# Mutating a nanobody against a BON domain-containing protein

The target is a BON domain-containing protein from Streptomycetaceae.

Target sequence: MADETGRLAGIVSRSDLLKPFLRRDSAIRDEIAHDVLVGTMRLAPDAISVSVAEGVVNLTGHVDERADIPVIVRLCRWVDGVVALHESINYTYDNLALDVEQPR

Starting nanobody sequence: QVQLVESGGGLVQAGDSLRLACAASGITSSIYIMGWFRQAPGKEREYIARIFMFIPRAYYADSVKGRYTISRDNAKNTAYLQMNSLKPEDTANYYCAAVDLFSSSSVEGEFDYWGQGTQVTVSS

Computed backbone of the complex, before any changes:
């Protein structure tokens, strides 16, 4: 149960710690940009800017349909390594969900 | 509402392979992740693997990386877990789980639906 091995991972040089995080962050960014945004959501490659730092994802840009924003966010949250996600995505058409109970 | 049914468990010998299946039924169009967990007697439930239903990505816990492969068949709404080089310590009840795209209270890592489990026993 209590896995203290993570706390006892041993002494790692500062550069060794940064290398895995940097490579993992770029992998997270690439998966989001390529697989989620372009591959699944069919967005133009430059519609949404993706930045990742220590697993924190920031999405900024524009989509046509407001209803796509929650889908993008939920898909991105389940990409391995994502610790937190912030979005500042604008939209052209307000088609968020069936009912306007929660207008934006 | 979604129902998950695991199958493919059984008794095998160390070094053998086994393939588990998890069939999803009901309103499955919003299921976007399926995953596998296991629980050995007296232990906490352990995450094993997950796969996106709409993205060609699968992720694995370190404990099974290299030995297990998760895959999917979207036409059948089914996820599979291929387990190779089985060890006695892989003996456990194996549970399928799924995440709904529209869950309003879902926390990252929290699965919405669970199967009943299928027993895998690996003898030495």

Every structure and outcome here is a computed prediction, not a measurement.

## 1. Variant p.Arg50Gly with p.Phe52His

Problem: With p.Arg50Gly and p.Phe52His, is the binder predicted to hold the target more firmly?

Solution: No, less firmly, so the starting design remains the parent, the best design so far. In its CDR2 loop, Arg50 lies against target Trp78, hydrogen-bonds to that residue's backbone and forms a salt bridge with target Asp80. Binder Phe52 covers target Leu75, Trp78 and Val79. The variant cannot be placed reliably on the target. Removing one side chain and making the other smaller and more polar could each do harm, and their effects cannot be separated here.

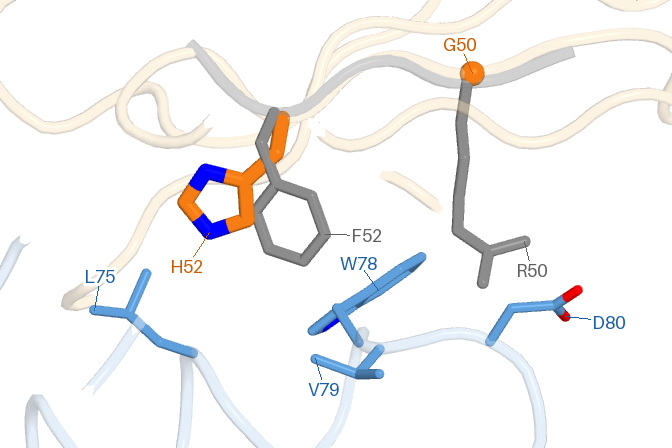
The mutations p.Arg50Gly and p.Phe52His are laid onto the parent's pose, with old side chains gray, new ones orange, and target Leu75, Trp78, Val79 and Asp80 blue. The close-ups each come from a single predicted structure, whose polar contacts are dashed; the text goes by what most predictions agree on, which may be fewer bonds.

## 2. Variant p.Arg50Phe

Problem: How does p.Arg50Phe change predicted binding?

Solution: It erodes predicted binding, and the parent stays. No dependable pose emerges. Phenylalanine offers bulk, but its ring cannot donate arginine's hydrogen bond to the backbone of target Trp78, which suggests that filling the space is not enough.

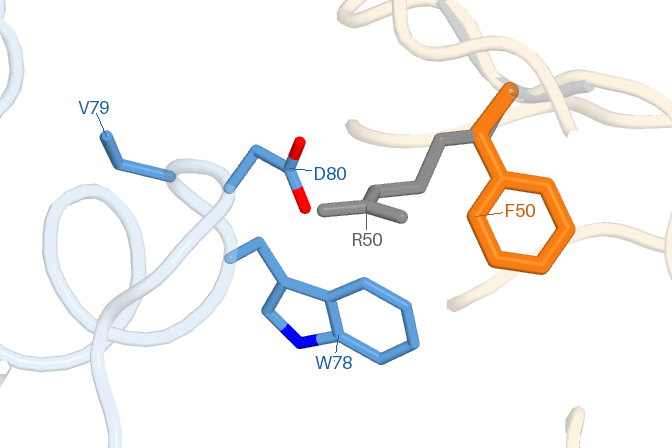
The p.Arg50Phe variant is laid onto the parent's pose beside target Trp78, Val79 and Asp80.

## 3. Variant p.Leu101Tyr with p.Phe111His

Problem: Should I worry about what p.Leu101Tyr and p.Phe111His do to predicted binding?

Solution: Yes, binding is predicted to worsen, and both are dropped. In the parent's CDR3 loop, Leu101 touches target Val71 and Arg74, and its backbone hydrogen-bonds to that arginine. Binder Phe111 rests on target Trp78. The variant's placement is uncertain. Tyrosine may be too bulky for leucine's spot, or histidine too polar beside the tryptophan, but neither can be blamed alone.

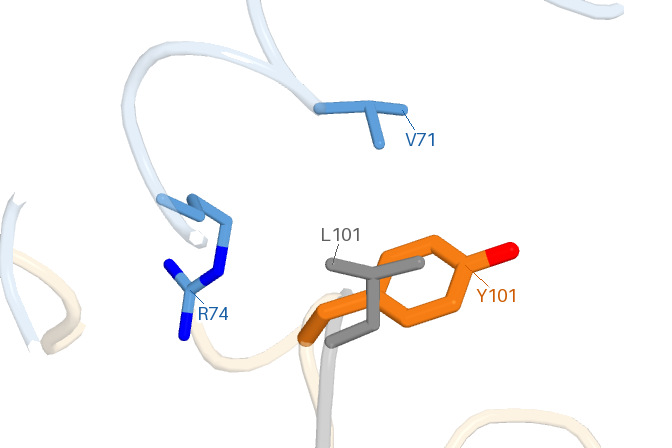
The mutation p.Leu101Tyr is overlaid on the parent's pose near target Val71 and Arg74.

## 4. Variant p.Tyr59Asn with p.Ser103Glu

Problem: Is the variant with p.Tyr59Asn and p.Ser103Glu expected to keep, gain or lose binding?

Solution: It is expected to lose binding, so the parent stands. Binder Tyr59, in CDR2, lies against target Val79 and Asp80 and hydrogen-bonds to target Glu31 and the Asp80 backbone. Binder Ser103, in CDR3, bonds through its backbone to target Arg74. Asparagine offers less nonpolar surface and glutamate adds bulk and charge, but without a trustworthy pose the cause remains open.

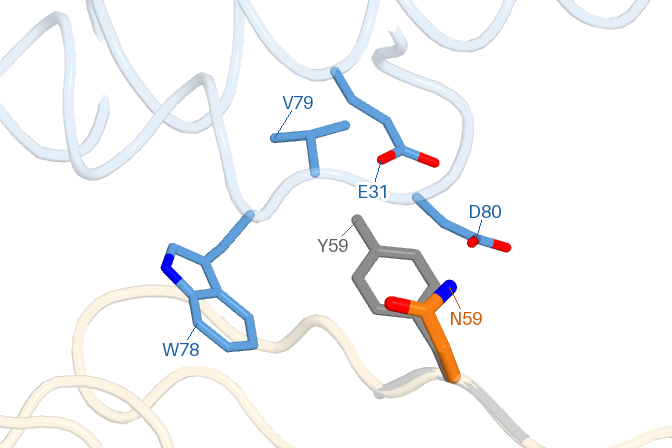
The mutation p.Tyr59Asn is overlaid on the parent's pose among target Glu31, Trp78, Val79 and Asp80.

## 5. Variant p.Phe111Tyr

Problem: If we make p.Phe111Tyr, do we lose predicted affinity?

Solution: No, predicted affinity is about the same, and the parent is kept. Either ring rests on target Trp78, so this CDR3 position seems to tolerate an added hydroxyl. The pose shifts and binder Tyr59 loses its hydrogen bond to the target's Asp80 backbone, at no evident net cost.

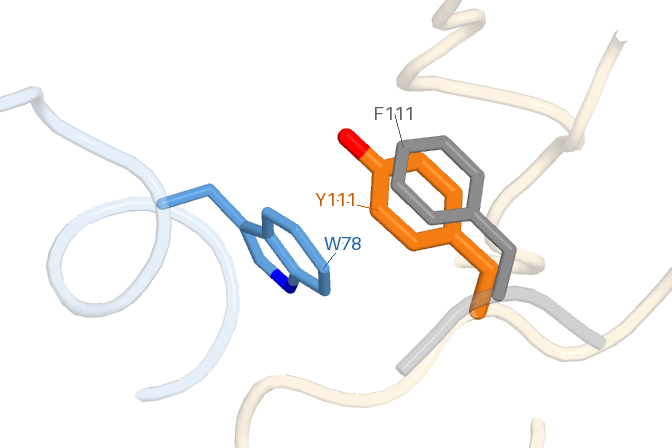
The mutation p.Phe111Tyr is shown beside target Trp78.

## 6. Variant p.Arg50Tyr

Problem: Given p.Arg50Tyr, does the modelled binder grip the target more firmly?

Solution: No, the predicted grip is weaker, and the binder keeps Arg50. The variant has no reliable pose. Although tyrosine can donate a hydrogen bond, its rigid, neutral ring probably cannot reproduce the way flexible arginine reaches both the side chain and the backbone of target Trp78.

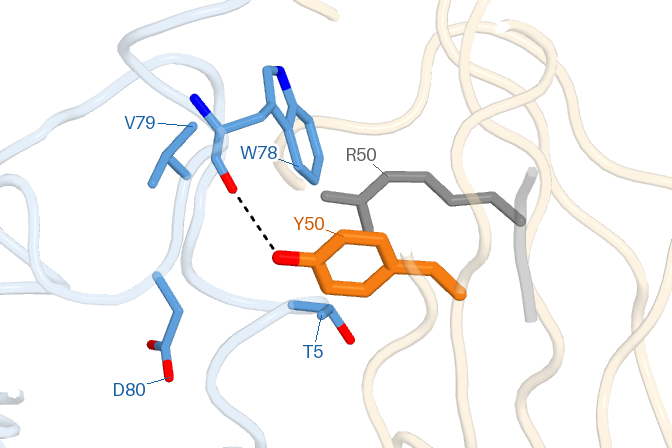
The mutation p.Arg50Tyr is shown with target Thr5, Trp78, Val79 and Asp80.

## 7. Variant p.Tyr32Leu

Problem: Briefly, what does p.Tyr32Leu do to predicted binding?

Solution: It boosts predicted binding, and this variant becomes the parent. In CDR1, Tyr32 touches target Leu75 and Trp78 and hydrogen-bonds to the latter, whereas leucine meets target Arg74 and Leu75. The binder shifts: its Asp112 gains a salt bridge with target Arg74, while its Tyr59 loses the bond to the target's Asp80 backbone. The smaller side chain may let the binder settle into a better position.

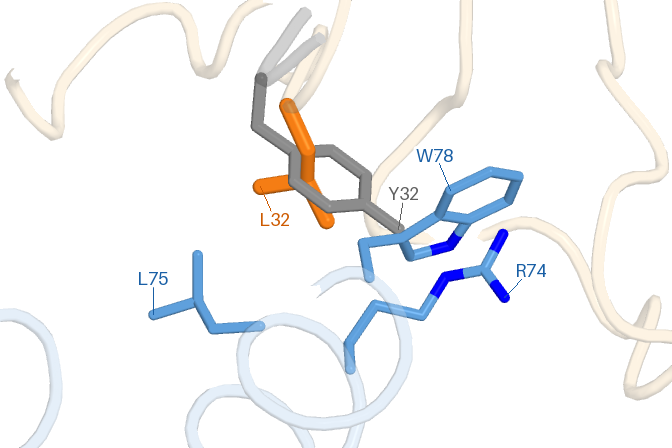
The mutation p.Tyr32Leu is shown with target Arg74, Leu75 and Trp78.

## 8. Variant p.Ser106Thr

Problem: Is there any reason to worry about predicted binding with p.Ser106Thr?

Solution: No, it seems to leave predicted binding alone, and the parent is unchanged. The pose moves, but neither residue makes lasting contact with the target from this CDR3 position, so the extra methyl group probably has little to act on.

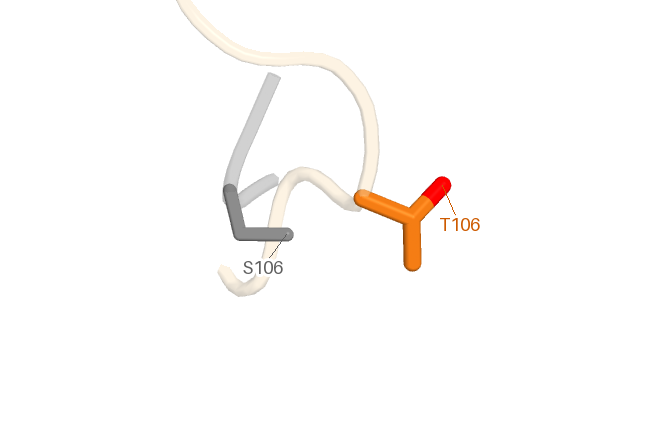
The p.Ser106Thr site is shown with the parent laid onto the new pose and no target residue near enough to draw.

## 9. Variant p.Phe52Ile

Problem: Should we expect the p.Phe52Ile variant to keep, gain or lose binding?

Solution: The prediction is a large loss of binding, so the binder keeps Phe52. Its ring spans the hydrophobic patch of target Leu75, Trp78 and Val79, and with isoleucine no convincing pose appears. Both residues are nonpolar, which suggests that the ring's reach and flat shape matter.

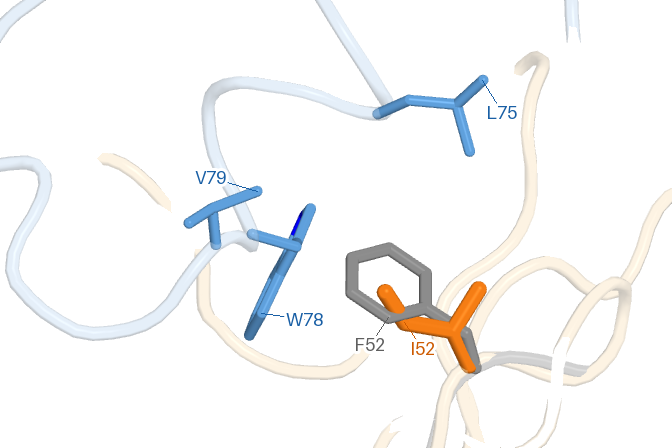
The p.Phe52Ile variant is laid onto the parent's pose against target Leu75, Trp78 and Val79.

## 10. Variant p.Ile55Tyr with p.Gly109Trp

Problem: If we make p.Ile55Tyr and p.Gly109Trp, does predicted affinity fall?

Solution: No, predicted affinity rises, and both pass into the new parent. In CDR2, Ile55 touches only target Asp35. Tyrosine keeps that contact, adds target Glu31 and Val36, and hydrogen-bonds to the glutamate.

In CDR3, Gly109 only grazes target Trp78. Tryptophan lies against target Leu17, Trp78 and Val83, hydrogen-bonds to the backbone of target Arg77, and pairs backbone to backbone with target Val12. As the pose shifts, binder Leu32 reaches target Trp78, and binder Arg57 comes near the like-charged target Arg23. Both larger side chains plausibly cover unused surface, but neither is tested alone.

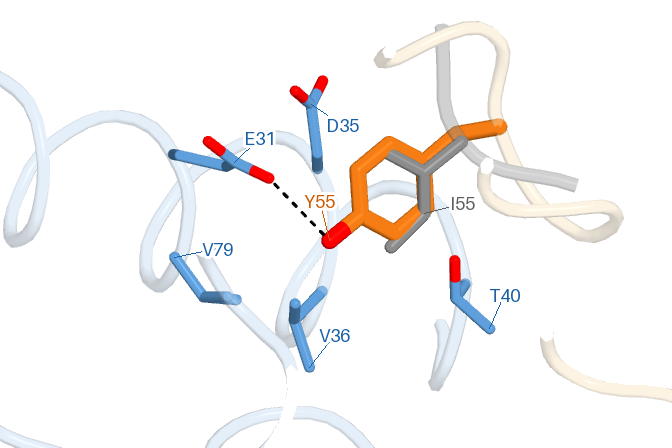
The mutation p.Ile55Tyr is shown near target Glu31, Asp35 and Val36, with the parent laid onto the new pose.

## 11. Variant p.Ser103Pro

Problem: With p.Ser103Pro, is the binder predicted to hold on more firmly?

Solution: No, about as firmly as before, so the parent stays. Binder Ser103 now only brushes target Arg74, while proline sits against it. Binder Phe37 gains contact with target Val12, and binder Trp109 with target Arg14. However, binder Leu101 loses its backbone hydrogen bond to target Arg74, and these changes may cancel out.

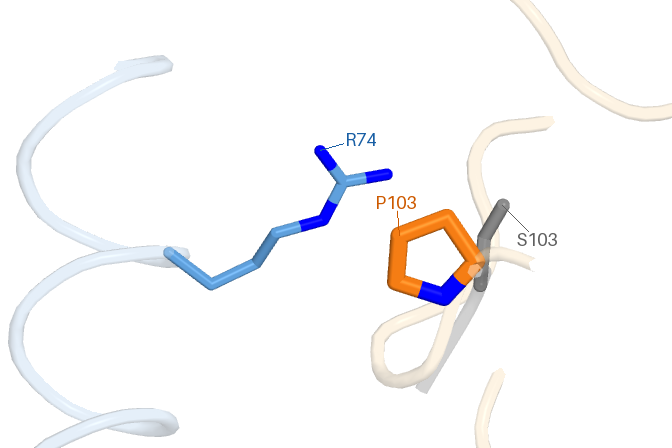
The mutation p.Ser103Pro is shown beside target Arg74.

## 12. Variant p.Phe52Leu

Problem: In short, how does p.Phe52Leu alter predicted binding?

Solution: It weakens predicted binding and is discarded. Where phenylalanine touches target Leu75, Trp78 and Val79, leucine keeps no consistent contact. As with isoleucine, a smaller aliphatic side chain seems unable to replace the ring.

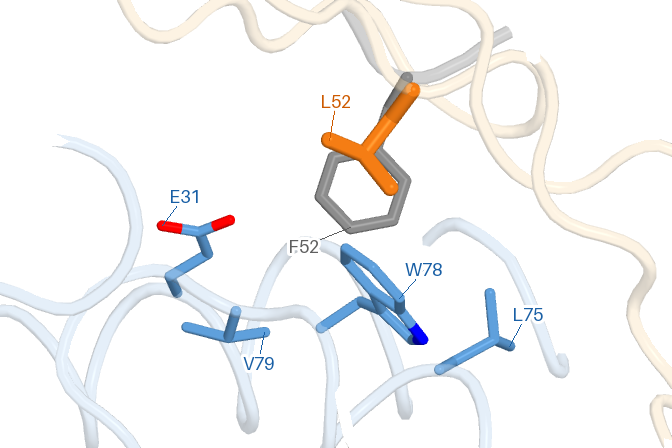
The mutation p.Phe52Leu is shown with target Glu31, Leu75, Trp78 and Val79.

## 13. Variant p.Val99Ile

Problem: Should I be concerned about predicted binding with p.Val99Ile?

Solution: Yes, binding is predicted to worsen, and the parent keeps Val99 in CDR3. Both side chains touch target Trp78, but other contacts change. Binder Leu32 leaves that tryptophan, binder Phe54 leaves target Leu75, and a backbone hydrogen bond to target Arg74 passes from binder Leu101 to Ser103. One extra carbon may crowd a snug site and displace other residues.

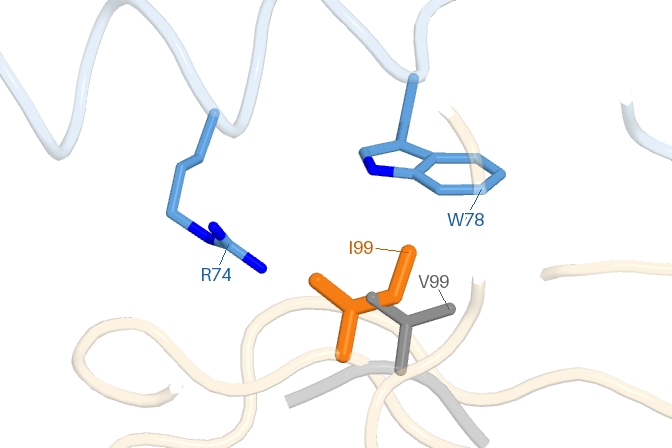
The mutation p.Val99Ile is shown with target Arg74 and Trp78.

## 14. Variant p.Tyr59Val

Problem: Is the p.Tyr59Val variant predicted to keep, gain or lose binding?

Solution: It is predicted to gain binding and becomes the parent. Valine still touches target Asp80, but gives up tyrosine's contact with target Val79 and its hydrogen bonds to target Glu31 and the Asp80 backbone. Binder Arg50 also loses its salt bridge with that aspartate. These losses do not explain the gain.

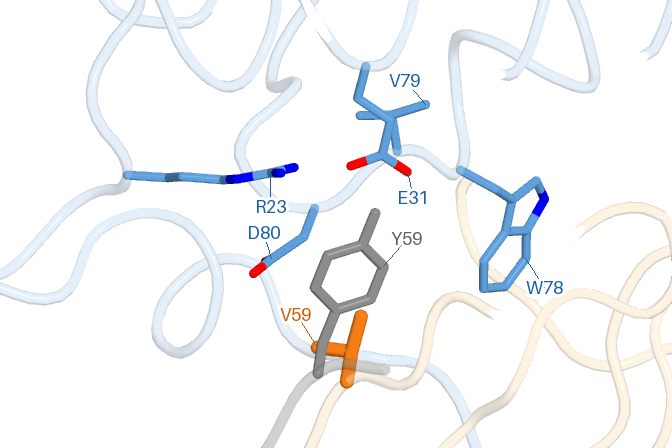
The mutation p.Tyr59Val is shown with target Arg23, Glu31, Trp78, Val79 and Asp80.

## 15. Variant p.Arg57Lys with p.Phe111Tyr

Problem: If we make p.Arg57Lys and p.Phe111Tyr, do we lose predicted affinity?

Solution: No, predicted affinity is roughly kept, though neither mutation is carried forward. In CDR2, lysine still touches target Glu31 but lacks arginine's salt bridges to target Glu31 and Asp35. It also avoids the close approach to target Arg23, which may offset that loss. Binder Tyr111 rests on target Trp78 as phenylalanine does. In the shifted pose, binder Leu32 leaves target Arg74, and binder Phe37 leaves target Gly10 and Ile11.

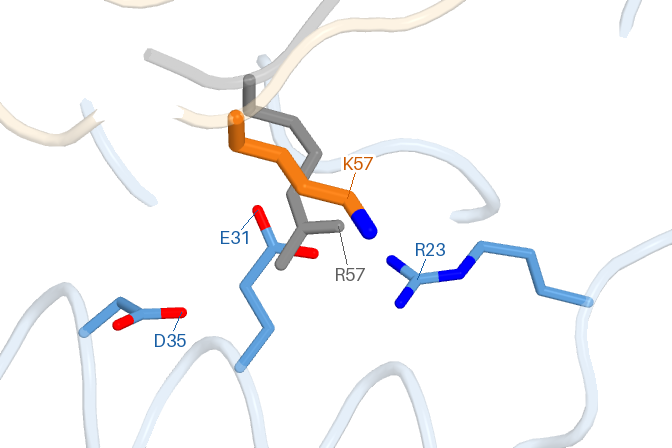
The mutation p.Arg57Lys is shown with target Arg23, Glu31 and Asp35.

## 16. Variant p.Leu32Ile

Problem: Given p.Leu32Ile, is the binder expected to hold the target more firmly?

Solution: Yes, the predicted hold is firmer, and the mutation is kept. Binder Leu32 touches target Arg74, Leu75 and Trp78, while isoleucine touches only Leu75. Binder Phe52 also leaves target Val79, and binder Phe54 leaves target Leu75. Branching nearer the backbone might suit the shape of CDR1, but the contacts do not account for the improvement.

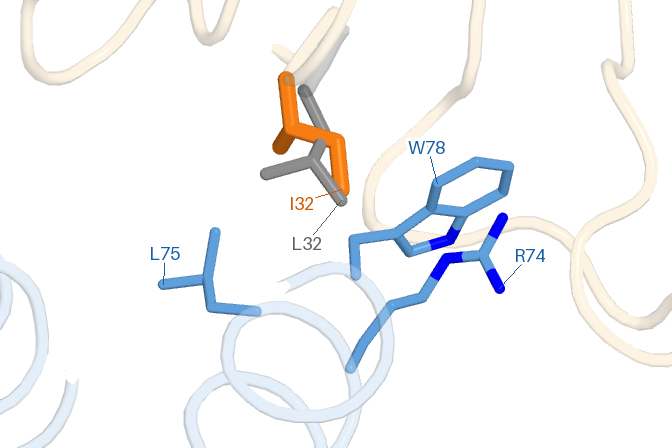
The mutation p.Leu32Ile is shown with target Arg74, Leu75 and Trp78.

## What this target wants from a binder

Best design overall: QVQLVESGGGLVQAGDSLRLACAASGITSSIIIMGWFRQAPGKEREYIARIFMFYPRAVYADSVKGRYTISRDNAKNTAYLQMNSLKPEDTANYYCAAVDLFSSSSVEWEFDYWGQGTQVTVSS

It carries p.Tyr32Ile, p.Ile55Tyr, p.Tyr59Val and p.Gly109Trp. It is predicted to bind far better than the starting design, with a confidently modelled interface.

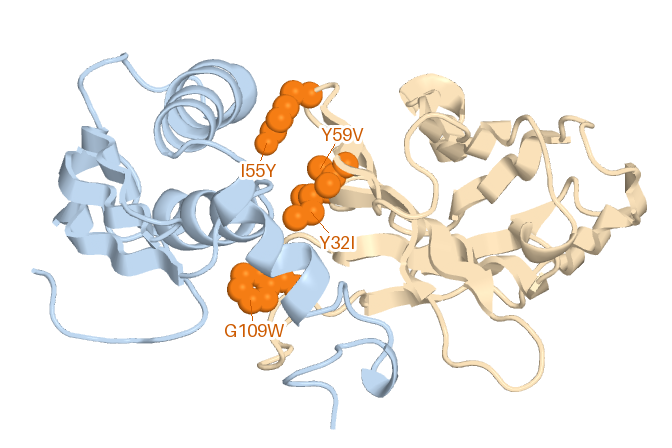
The final complex shows the target in pale blue and the binder in pale orange, with side chains that differ from the start as orange spheres.

The predictions favor surrounding target Trp78, here with binder Ile33, Arg50, Phe52, Val99, Trp109 and Phe111. They prefer arginine to aromatic rings at binder position 50, phenylalanine to leucine or isoleucine at 52, and valine to the larger isoleucine at 99. Either phenylalanine or tyrosine serves at 111.

Around that core, they favor an aliphatic residue at binder position 32, ideally isoleucine, against target Leu75, and valine over tyrosine at 59. Binder Tyr55 and Trp109, which both pack and hydrogen-bond, are favored as a pair. In the final model, target Arg74 is held by binder Asp112 and the backbones of Asp100 and Leu101, while target Arg77 pairs with binder Glu108.

The salt bridges of binder Arg50 and Arg57 appear dispensable, and the single mutations at 103 and 106 bring no predicted gain. Above all, the predictions argue against replacing binder Arg50, removing the ring at 52 or enlarging 99.